The surface this nanobody came to cover on its target, a DUF3297 domain-containing protein from Pseudoalteromonas, was made of several strands, a short helical stretch and the neighboring loops. It mixed hydrophobic side chains with polar and charged ones.

Target sequence: MTDKTDLPAIPDHLSINPRSKFYNEEILQHDIGVRFKGKERNDVEEYCISEGWIKTAAPKALDRFGQPMLIKSKGEVEVFFR

Starting nanobody: QVQLVESGGGLVQPGGSLRLSCAASGFTLSKNSMGWYRQAPGKQRELVARFVARYGANYADSVKGRFTISGDNAKNTVYLQMNSLKPEDTAVYYCNAREREGITGRGLGNYWGQGTQVTVSS

A model of the two together, with the target as the first chain:
């Protein structure tokens, strides 16, 4: 049995942050690809397909709550299982 | 080559405490994610806690307030402190490590330890 036959639906909104309500452990155990504006990205920490954005971490920067500083970029988002 | 070695399991009475350790080699805790799962006989394996560097921890509802996941980057080791143990916590506990720089998993590894038995009984 291959993992593709048991794959869950790709969520519209997903975050790697375990404190986020959009964190989903089941989905994150899979090998997931993200394309942003037609190019694959490996630095995406949160996305929303319907709203058309991704968030990526600024290196070594934290916000006032001690969380990684995130940069939001708007554009077409495609998400898939590899 | 990534290897995960769990330790610290055993037999304990209800209300007792145990501390599980998972030592990793070939894996960098500070850039990745480690977690604990458990599996009781006849049940599916379930997430207990996951630690993501930079963000913190997430816990199953059944263990919130009783279990704490933590990491020691210098020893490349993650811990699970289990307090106020109950018979329903009886299971084999597995350490899991995922190589993940973000949501994408571009062939990055997902590794499991061999498990350590925790038994909570009178």
């Amino acid at each position: 049995m291959t993992d593709k036959t048991d794959l869950p639906a790709i969520p519209d909104h997903l975050s790697i942050n375990p404190r986020s309500k959009f964190y989903n452990e089941e989905i994150l155990q899979h090998d997931i690809g993200v394309r942003f504006k037609g190019k694959e990205r490996n630095d995406v920490e949160e996305y929303c397909i319907s709203e058309g954005w991704i968030k990526t971490a600024a290196p070594k920067a934290l916000d006032r709550f001690g969380q990684p500083m995130l940069i939001k970029s708007k554009g077409e988002v495609e998400v898939f299982f590899r | 080559q990534v290897q995960l070695v769990e330790s610290g399991g055993g037999l304990v009475q209800p209300g007792g405490s145990l501390r599980l350790s998972c030592a990793a080699s070939g894996f960098t805790l500070s850039k990745n994610s480690m977690g604990w799962y458990r599996q009781a006989p006849g049940k599916q394996r379930e997430l207990v806690a996951r630690f993501v560097a930079r963000y913190g921890a997430n816990y199953a509802d059944s263990v919130k307030g009783r279990f704490t996941i933590s990491g020691d980057n210098a020893k490349n080791t993650v811990y699970l402190q289990m307090n106020s143990l109950k018979p329903e916590d009886t299971a084999v506990y597995y350490c899991n490590a995922r190589e993940r720089e973000g949501i994408t998993g571009r062939g990055l590894g997902n590794y499991w330890g061999q498990g350590t038995q925790v038994t909570v009984s009178s």

All structures and binding effects described here were computed, and none was measured. Numbering runs sequentially along each chain and follows no antibody scheme. Every mutation was made in the binder, on the best design so far.

## Round 1: position 55

The first mutation was Y to R at position 55, in CDR2. The starting design had no reliable placement on the target, so the tyrosine had no contacts to assign. Predicted binding was essentially unchanged, and the starting design was kept. The arginine variant could not be placed reliably either.

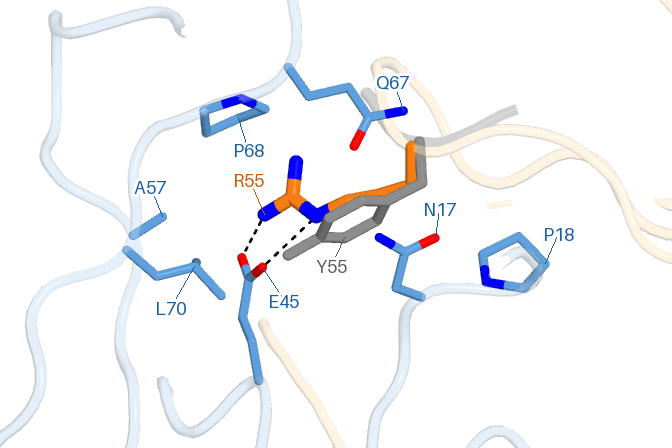
Y to R at position 55, with the old side chain gray, the new one orange and target residues, including N17, P18 and E45, blue. These views use one predicted model apiece and draw its polar contacts as dashes; the text goes by what most predictions agree on, which may be fewer bonds.

## Round 2: position 107

Next came G to N at position 107, in CDR3, where the glycine likewise had no defined partners. This was predicted to boost binding and was carried forward. The asparagine made no consistent contact with the target, so contacts did not explain the gain. Replacing a flexible glycine may have restrained the loop.

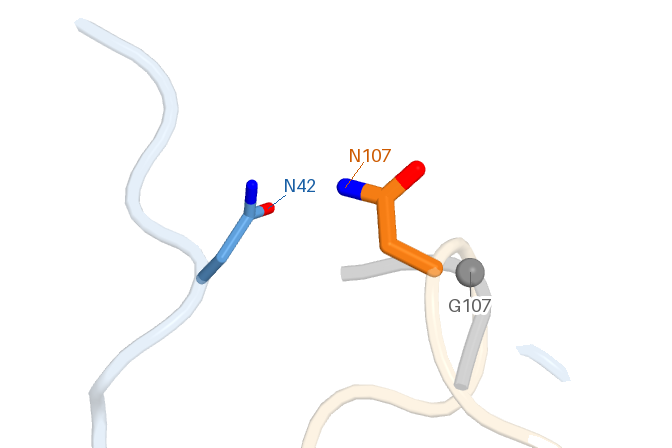
G to N at position 107 with target N42, the old binder overlaid on the new pose.

## Round 3: positions 54, 58 and 105

This round combined R to S at position 54, N to V at position 58 and G to L at position 105. Binder R54 had formed a salt bridge with target E45 and rested on P68. Binder N58 had lain against target P18 and hydrogen-bonded to its backbone, while the glycine had no regular partner.

Together the mutations were predicted to boost binding, and all three were kept. In a shifted pose, binder L105 nestled against target L14, I32, V44, E45 and Y47, with backbone hydrogen bonds to I32 and V44. The valine stayed on target P18, and the serine only grazed G66 through P68. Covering a largely hydrophobic patch with leucine plausibly helped, though this round could not separate the three effects.

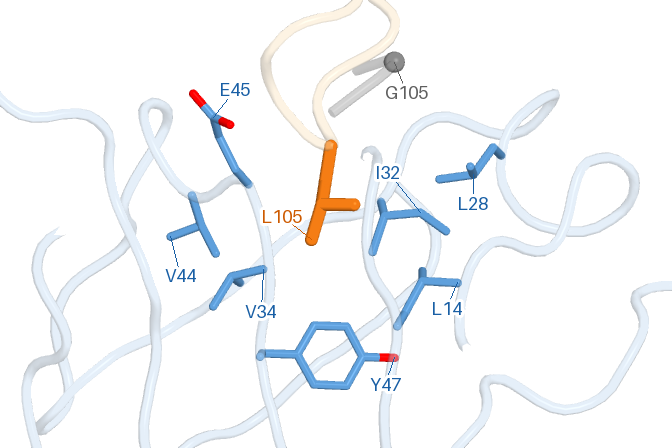
G to L at position 105 with target L14, I32, V44 and Y47, the old binder overlaid on the new pose.

## Round 4: position 105

L to N at position 105 replaced the leucine on that hydrophobic patch. The change was predicted to diminish binding, so leucine stayed. The pose shifted, and the asparagine only brushed target D31, I32 and R82. Although similar in size to leucine, a polar amide was probably a poor match for the patch.

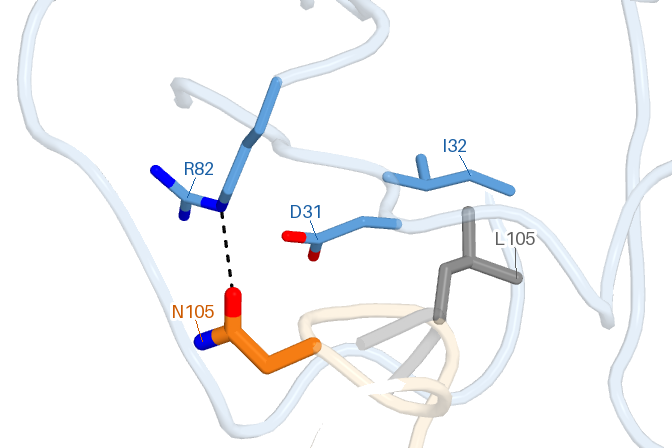
L to N at position 105 with target D31, I32 and R82, the old binder overlaid on the new pose.

## Round 5: position 106

R to W at position 106 removed an arginine that had a salt bridge to target D31 and a hydrogen bond to N42, and lay close to the like-charged R82. Predicted binding diminished, and the mutation was dropped. The tryptophan settled on target I16, Y23 and L28 in a shifted pose, and binder L105 lost contact with target L14. The ring may have drawn the loop toward other hydrophobic surface once the salt bridge was gone.

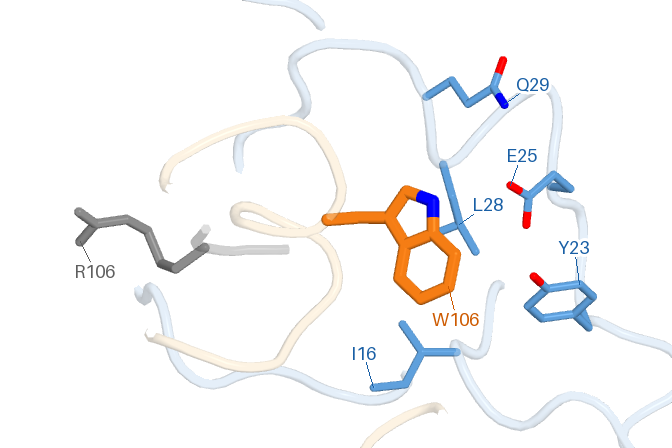
R to W at position 106 with target I16, Y23 and L28, the old binder overlaid on the new pose.

## Round 6: positions 55, 98 and 106

The mutations were Y to G at position 55, R to S at position 98 and R to F at position 106. The tyrosine had lain against target N17, P18 and Q67 and hydrogen-bonded to E45. Binder R98 and R106 had formed salt bridges with target E25 and D31, respectively.

The set was predicted to diminish binding sharply and was discarded. No dependable pose remained. Losing an aromatic contact and both charge pairs probably removed too much at once.

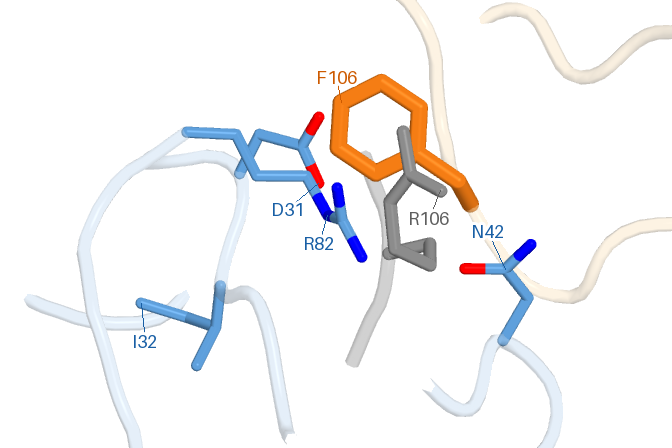
R to F at position 106 with target D31, N42 and R82, the variant overlaid on the earlier pose.

## Round 7: positions 52, 55 and 58

CDR2 received V to A at position 52, Y to K at position 55 and V to L at position 58. All three old residues had touched target P18, and the tyrosine also reached N17, E45 and Q67. Binding was predicted to diminish greatly, and none was kept. The binder could no longer be placed with confidence, perhaps because the fit around the target's proline ring had been disrupted.

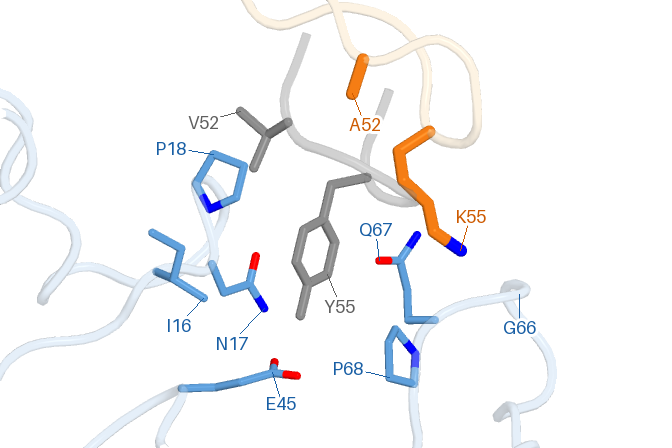
Y to K at position 55 and V to A at position 52 with target N17, P18 and E45, the variant overlaid on the earlier pose.

## Round 8: position 103

I to Y at position 103 enlarged a residue that had rested on target E45. This was predicted to diminish binding, so isoleucine remained. The tyrosine reached target I16, but binder V52 lost target P18, and binder R98 lost its salt bridge to target E25. Accommodating the ring may have cost contacts elsewhere.

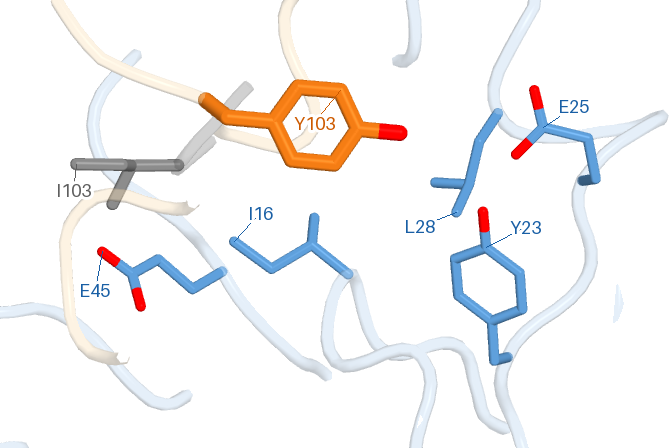
I to Y at position 103 with target I16, E25 and E45.

## Round 9: positions 103 and 110

I to A at position 103 was paired with N to D at position 110. The isoleucine had touched target E45, and the asparagine had hydrogen-bonded to the backbone of target Q29. The pair was predicted to boost binding and gave the new best design so far.

Both new residues made only glancing contact. Binder V52, R100 and L105 all gained contact with target I16, although the leucine let go of target I32. The smaller alanine may have made room for its neighbors, but the aspartate could equally have contributed.

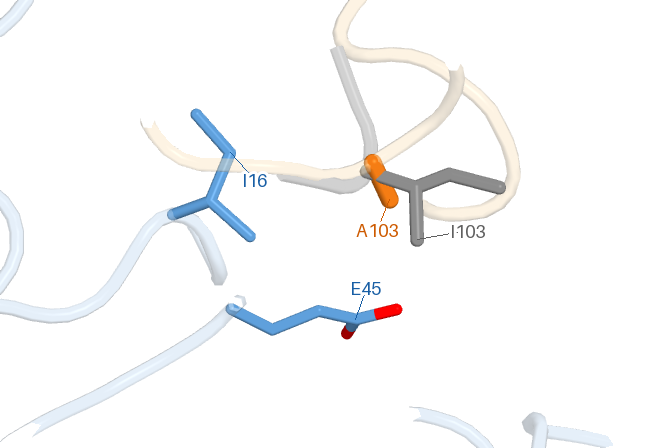
I to A at position 103 with target I16 and E45.

## Round 10: positions 50 and 107

This round tried R to P at position 50 and N to P at position 107. The arginine had only skimmed target Y23 and E25. The asparagine had hydrogen-bonded to the backbone of target Q29 and, through its own backbone, to target D31.

The prolines were predicted to diminish binding severely and were rejected. The variant had no reliable pose. Proline lacks a backbone NH and restricts chain geometry, so either substitution could have distorted the binding surface.

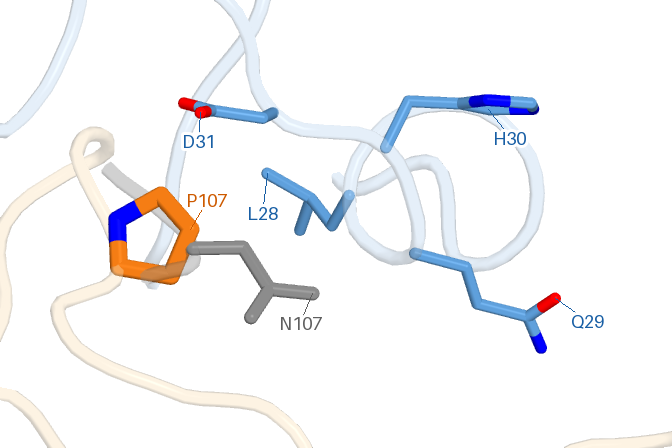
N to P at position 107 with target Q29, H30 and D31.

## Round 11: positions 105, 106 and 107

Three neighbors changed: L to P at position 105, R to L at position 106 and N to G at position 107. The old leucine had covered the hydrophobic patch, while the arginine and asparagine both held target D31. Predicted binding diminished steeply, and the best design so far stood.

The pose shifted, with binder L106 taking over much of the patch and the proline lying along target N42 through E45. The glycine made only faint contact. Refilling the patch apparently did not make up for the lost polar interactions and altered backbone.

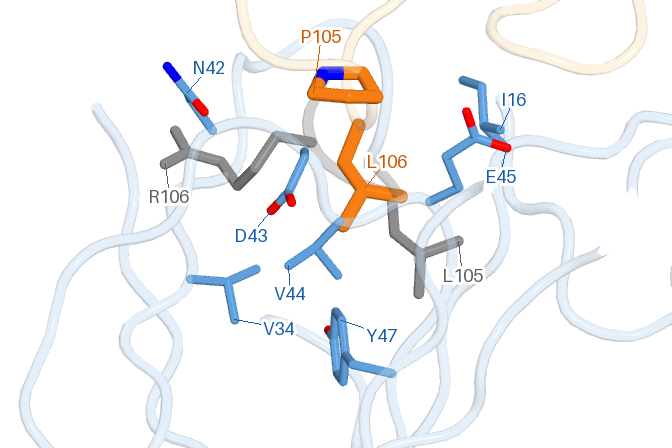
R to L at position 106 and L to P at position 105 with target I16, V44 and Y47, the old binder overlaid on the new pose.

## Round 12: positions 55, 58 and 98

Here Y to K at position 55 came with V to P at position 58 and R to S at position 98. The tyrosine and valine had shared target P18, and the arginine had paired with target E25. The combination was predicted to diminish binding and was set aside.

The binder adopted a different pose, with the lysine bridging to target E26, the proline on target L7 and F81, and the serine hydrogen-bonding to target D31 and R82. The replaced residues had probably helped set the earlier orientation as a group.

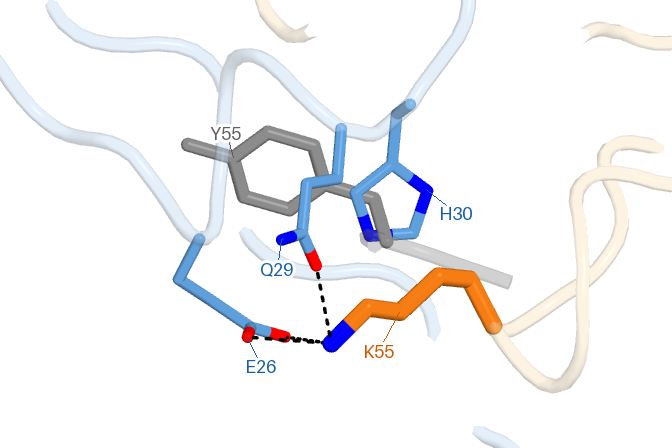
Y to K at position 55 with target E26, Q29 and H30, the old binder overlaid on the new pose.

## Round 13: positions 100 and 108

R to Y at position 100 was combined with L to I at position 108. The arginine had leaned on target I16 and hydrogen-bonded to the backbone of L28, while the leucine grazed target D31. These mutations were predicted to diminish binding strongly, and neither was retained. Both new residues made the same contacts as the old ones. Binder V52 lost target I16, but the contacts did not readily explain so large a drop.

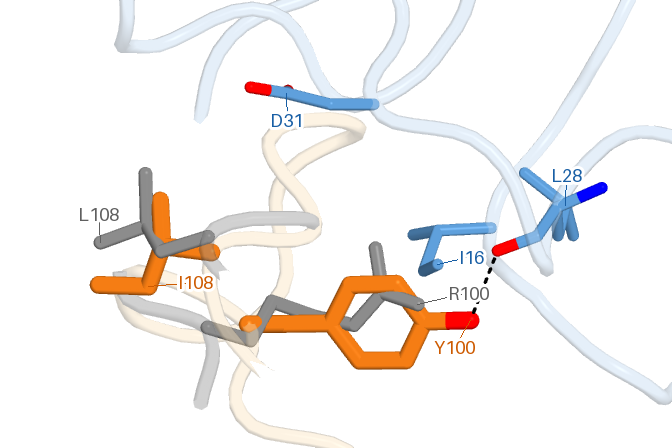
R to Y at position 100 and L to I at position 108 with target I16, L28 and D31.

## Round 14: position 106

R to E at position 106 reversed the charge of the residue touching target D31, N42 and R82. Binding was predicted to diminish, so arginine stayed. The glutamate touched only target N42 and formed no salt bridge with R82. Pairing with target D31 seemed to matter more than relieving the repulsion between the arginines.

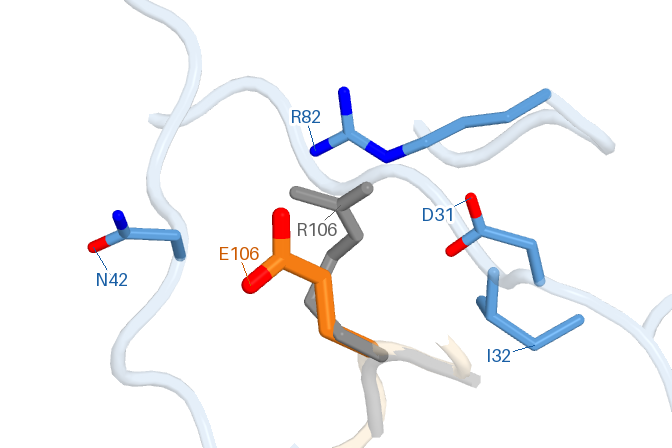
R to E at position 106 with target D31, N42 and R82.

## Round 15: position 105

L to Y at position 105 altered the residue seated on target L14, I16, V44, E45 and Y47. It was predicted to diminish binding by a wide margin and was dropped. The tyrosine touched more of the patch and added hydrogen bonds, but binder Y55 lost target P18 and binder L47 lost target E25. The larger, more polar side chain may have fitted at the expense of the surrounding interface.

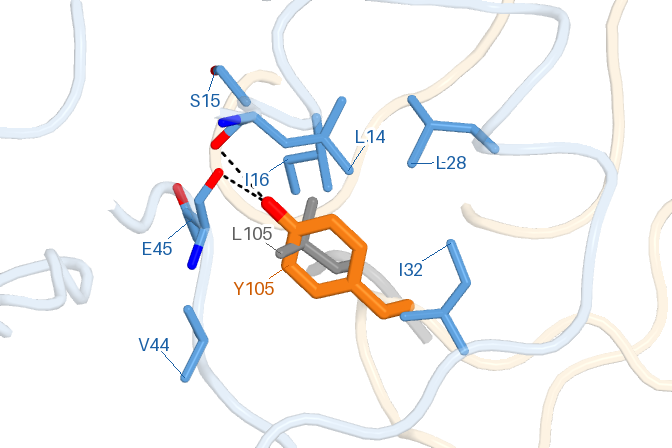
L to Y at position 105 with target L14, I16, I32 and V44.

## Round 16: position 101

E to L at position 101 replaced a CDR3 glutamate with no lasting target contact. The mutation was predicted to boost binding and was carried forward. The leucine lay against target N42, and binder L105 regained target I32. The added packing may have helped, as may removing a negative charge near an acidic surface.

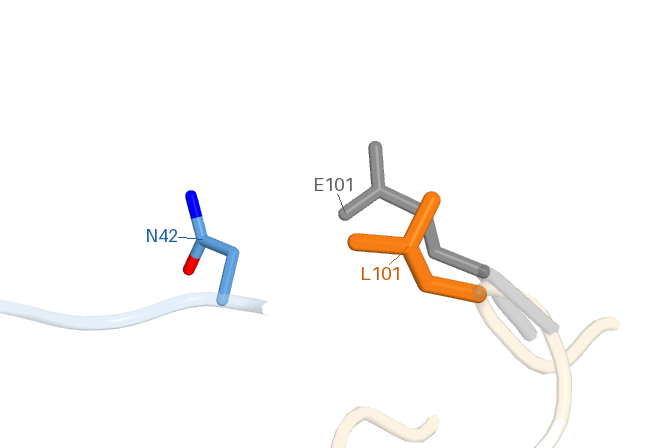
E to L at position 101 with target N42.

## Round 17: position 110

D to N at position 110 restored the original residue where aspartate had only brushed target Q29. This was predicted to diminish binding sharply, so aspartate was kept. The asparagine touched target Q29 just as lightly, and binder V52 lost target I16. The reversal isolated a predicted benefit of binder D110 that direct contacts did not explain. Its charge may have helped organize the arginine-rich CDR3.

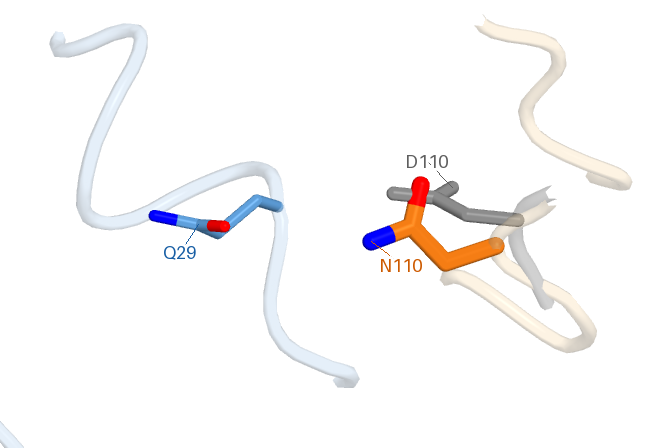
D to N at position 110 with target Q29.

## Round 18: position 98

R to L at position 98 replaced the arginine that paired with target E25 and rested on Q29. Predicted binding diminished, and the mutation was not kept. The leucine still touched target Q29, and binder R50 took up a salt bridge with target E25, while binder L101 lost target N42. The substitute charge pair apparently did not fully compensate.

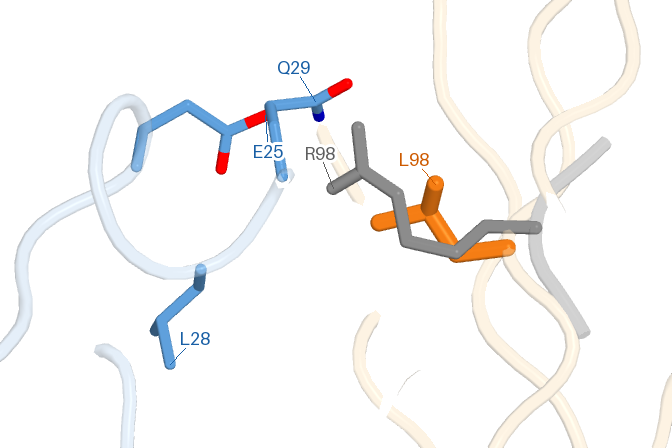
R to L at position 98 with target E25, L28 and Q29.

## The resulting design

The best design overall came from round 16. Relative to the start, it carried S54, V58, L101, A103, L105, N107 and D110, which together were predicted to boost binding greatly. Its interface was modelled with moderate confidence.

Final sequence: QVQLVESGGGLVQPGGSLRLSCAASGFTLSKNSMGWYRQAPGKQRELVARFVASYGAVYADSVKGRFTISGDNAKNTVYLQMNSLKPEDTAVYYCNARERLGATLRNLGDYWGQGTQVTVSS

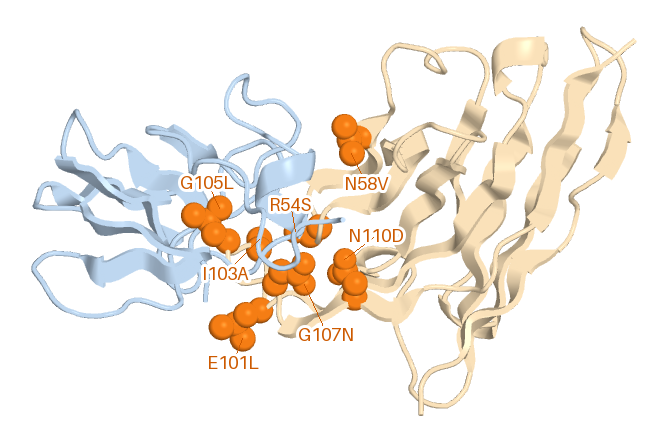
The whole final complex, with the target pale blue, the binder pale orange and side chains that differ from the start as orange spheres.

## What the predictions favored

At the center of the interface, the predictions favored a medium-sized aliphatic side chain at binder position 105, covering target L14, I16, I32, V44 and Y47. Leucine fared better there than either asparagine or tyrosine. Around it, they favored arginines at binder positions 98 and 106 to pair with target E25 and D31, and asparagine at 107 alongside target Q29 and D31.

In CDR2, binder V52, Y55 and V58 supplied aliphatic and aromatic packing around target P18, though the support for them, as for binder R100 and A103, came from combined mutations. Single mutations favored leucine at binder position 101 and aspartate at 110, even though the latter hardly reached the target.

The predictions argued against bulky rings at binder positions 103, 105 and 106, against giving up either salt-bridging arginine, and against combinations that introduced prolines or stripped the packing around target P18. Extra contacts at one position were no guarantee of better predicted binding when others were lost in exchange.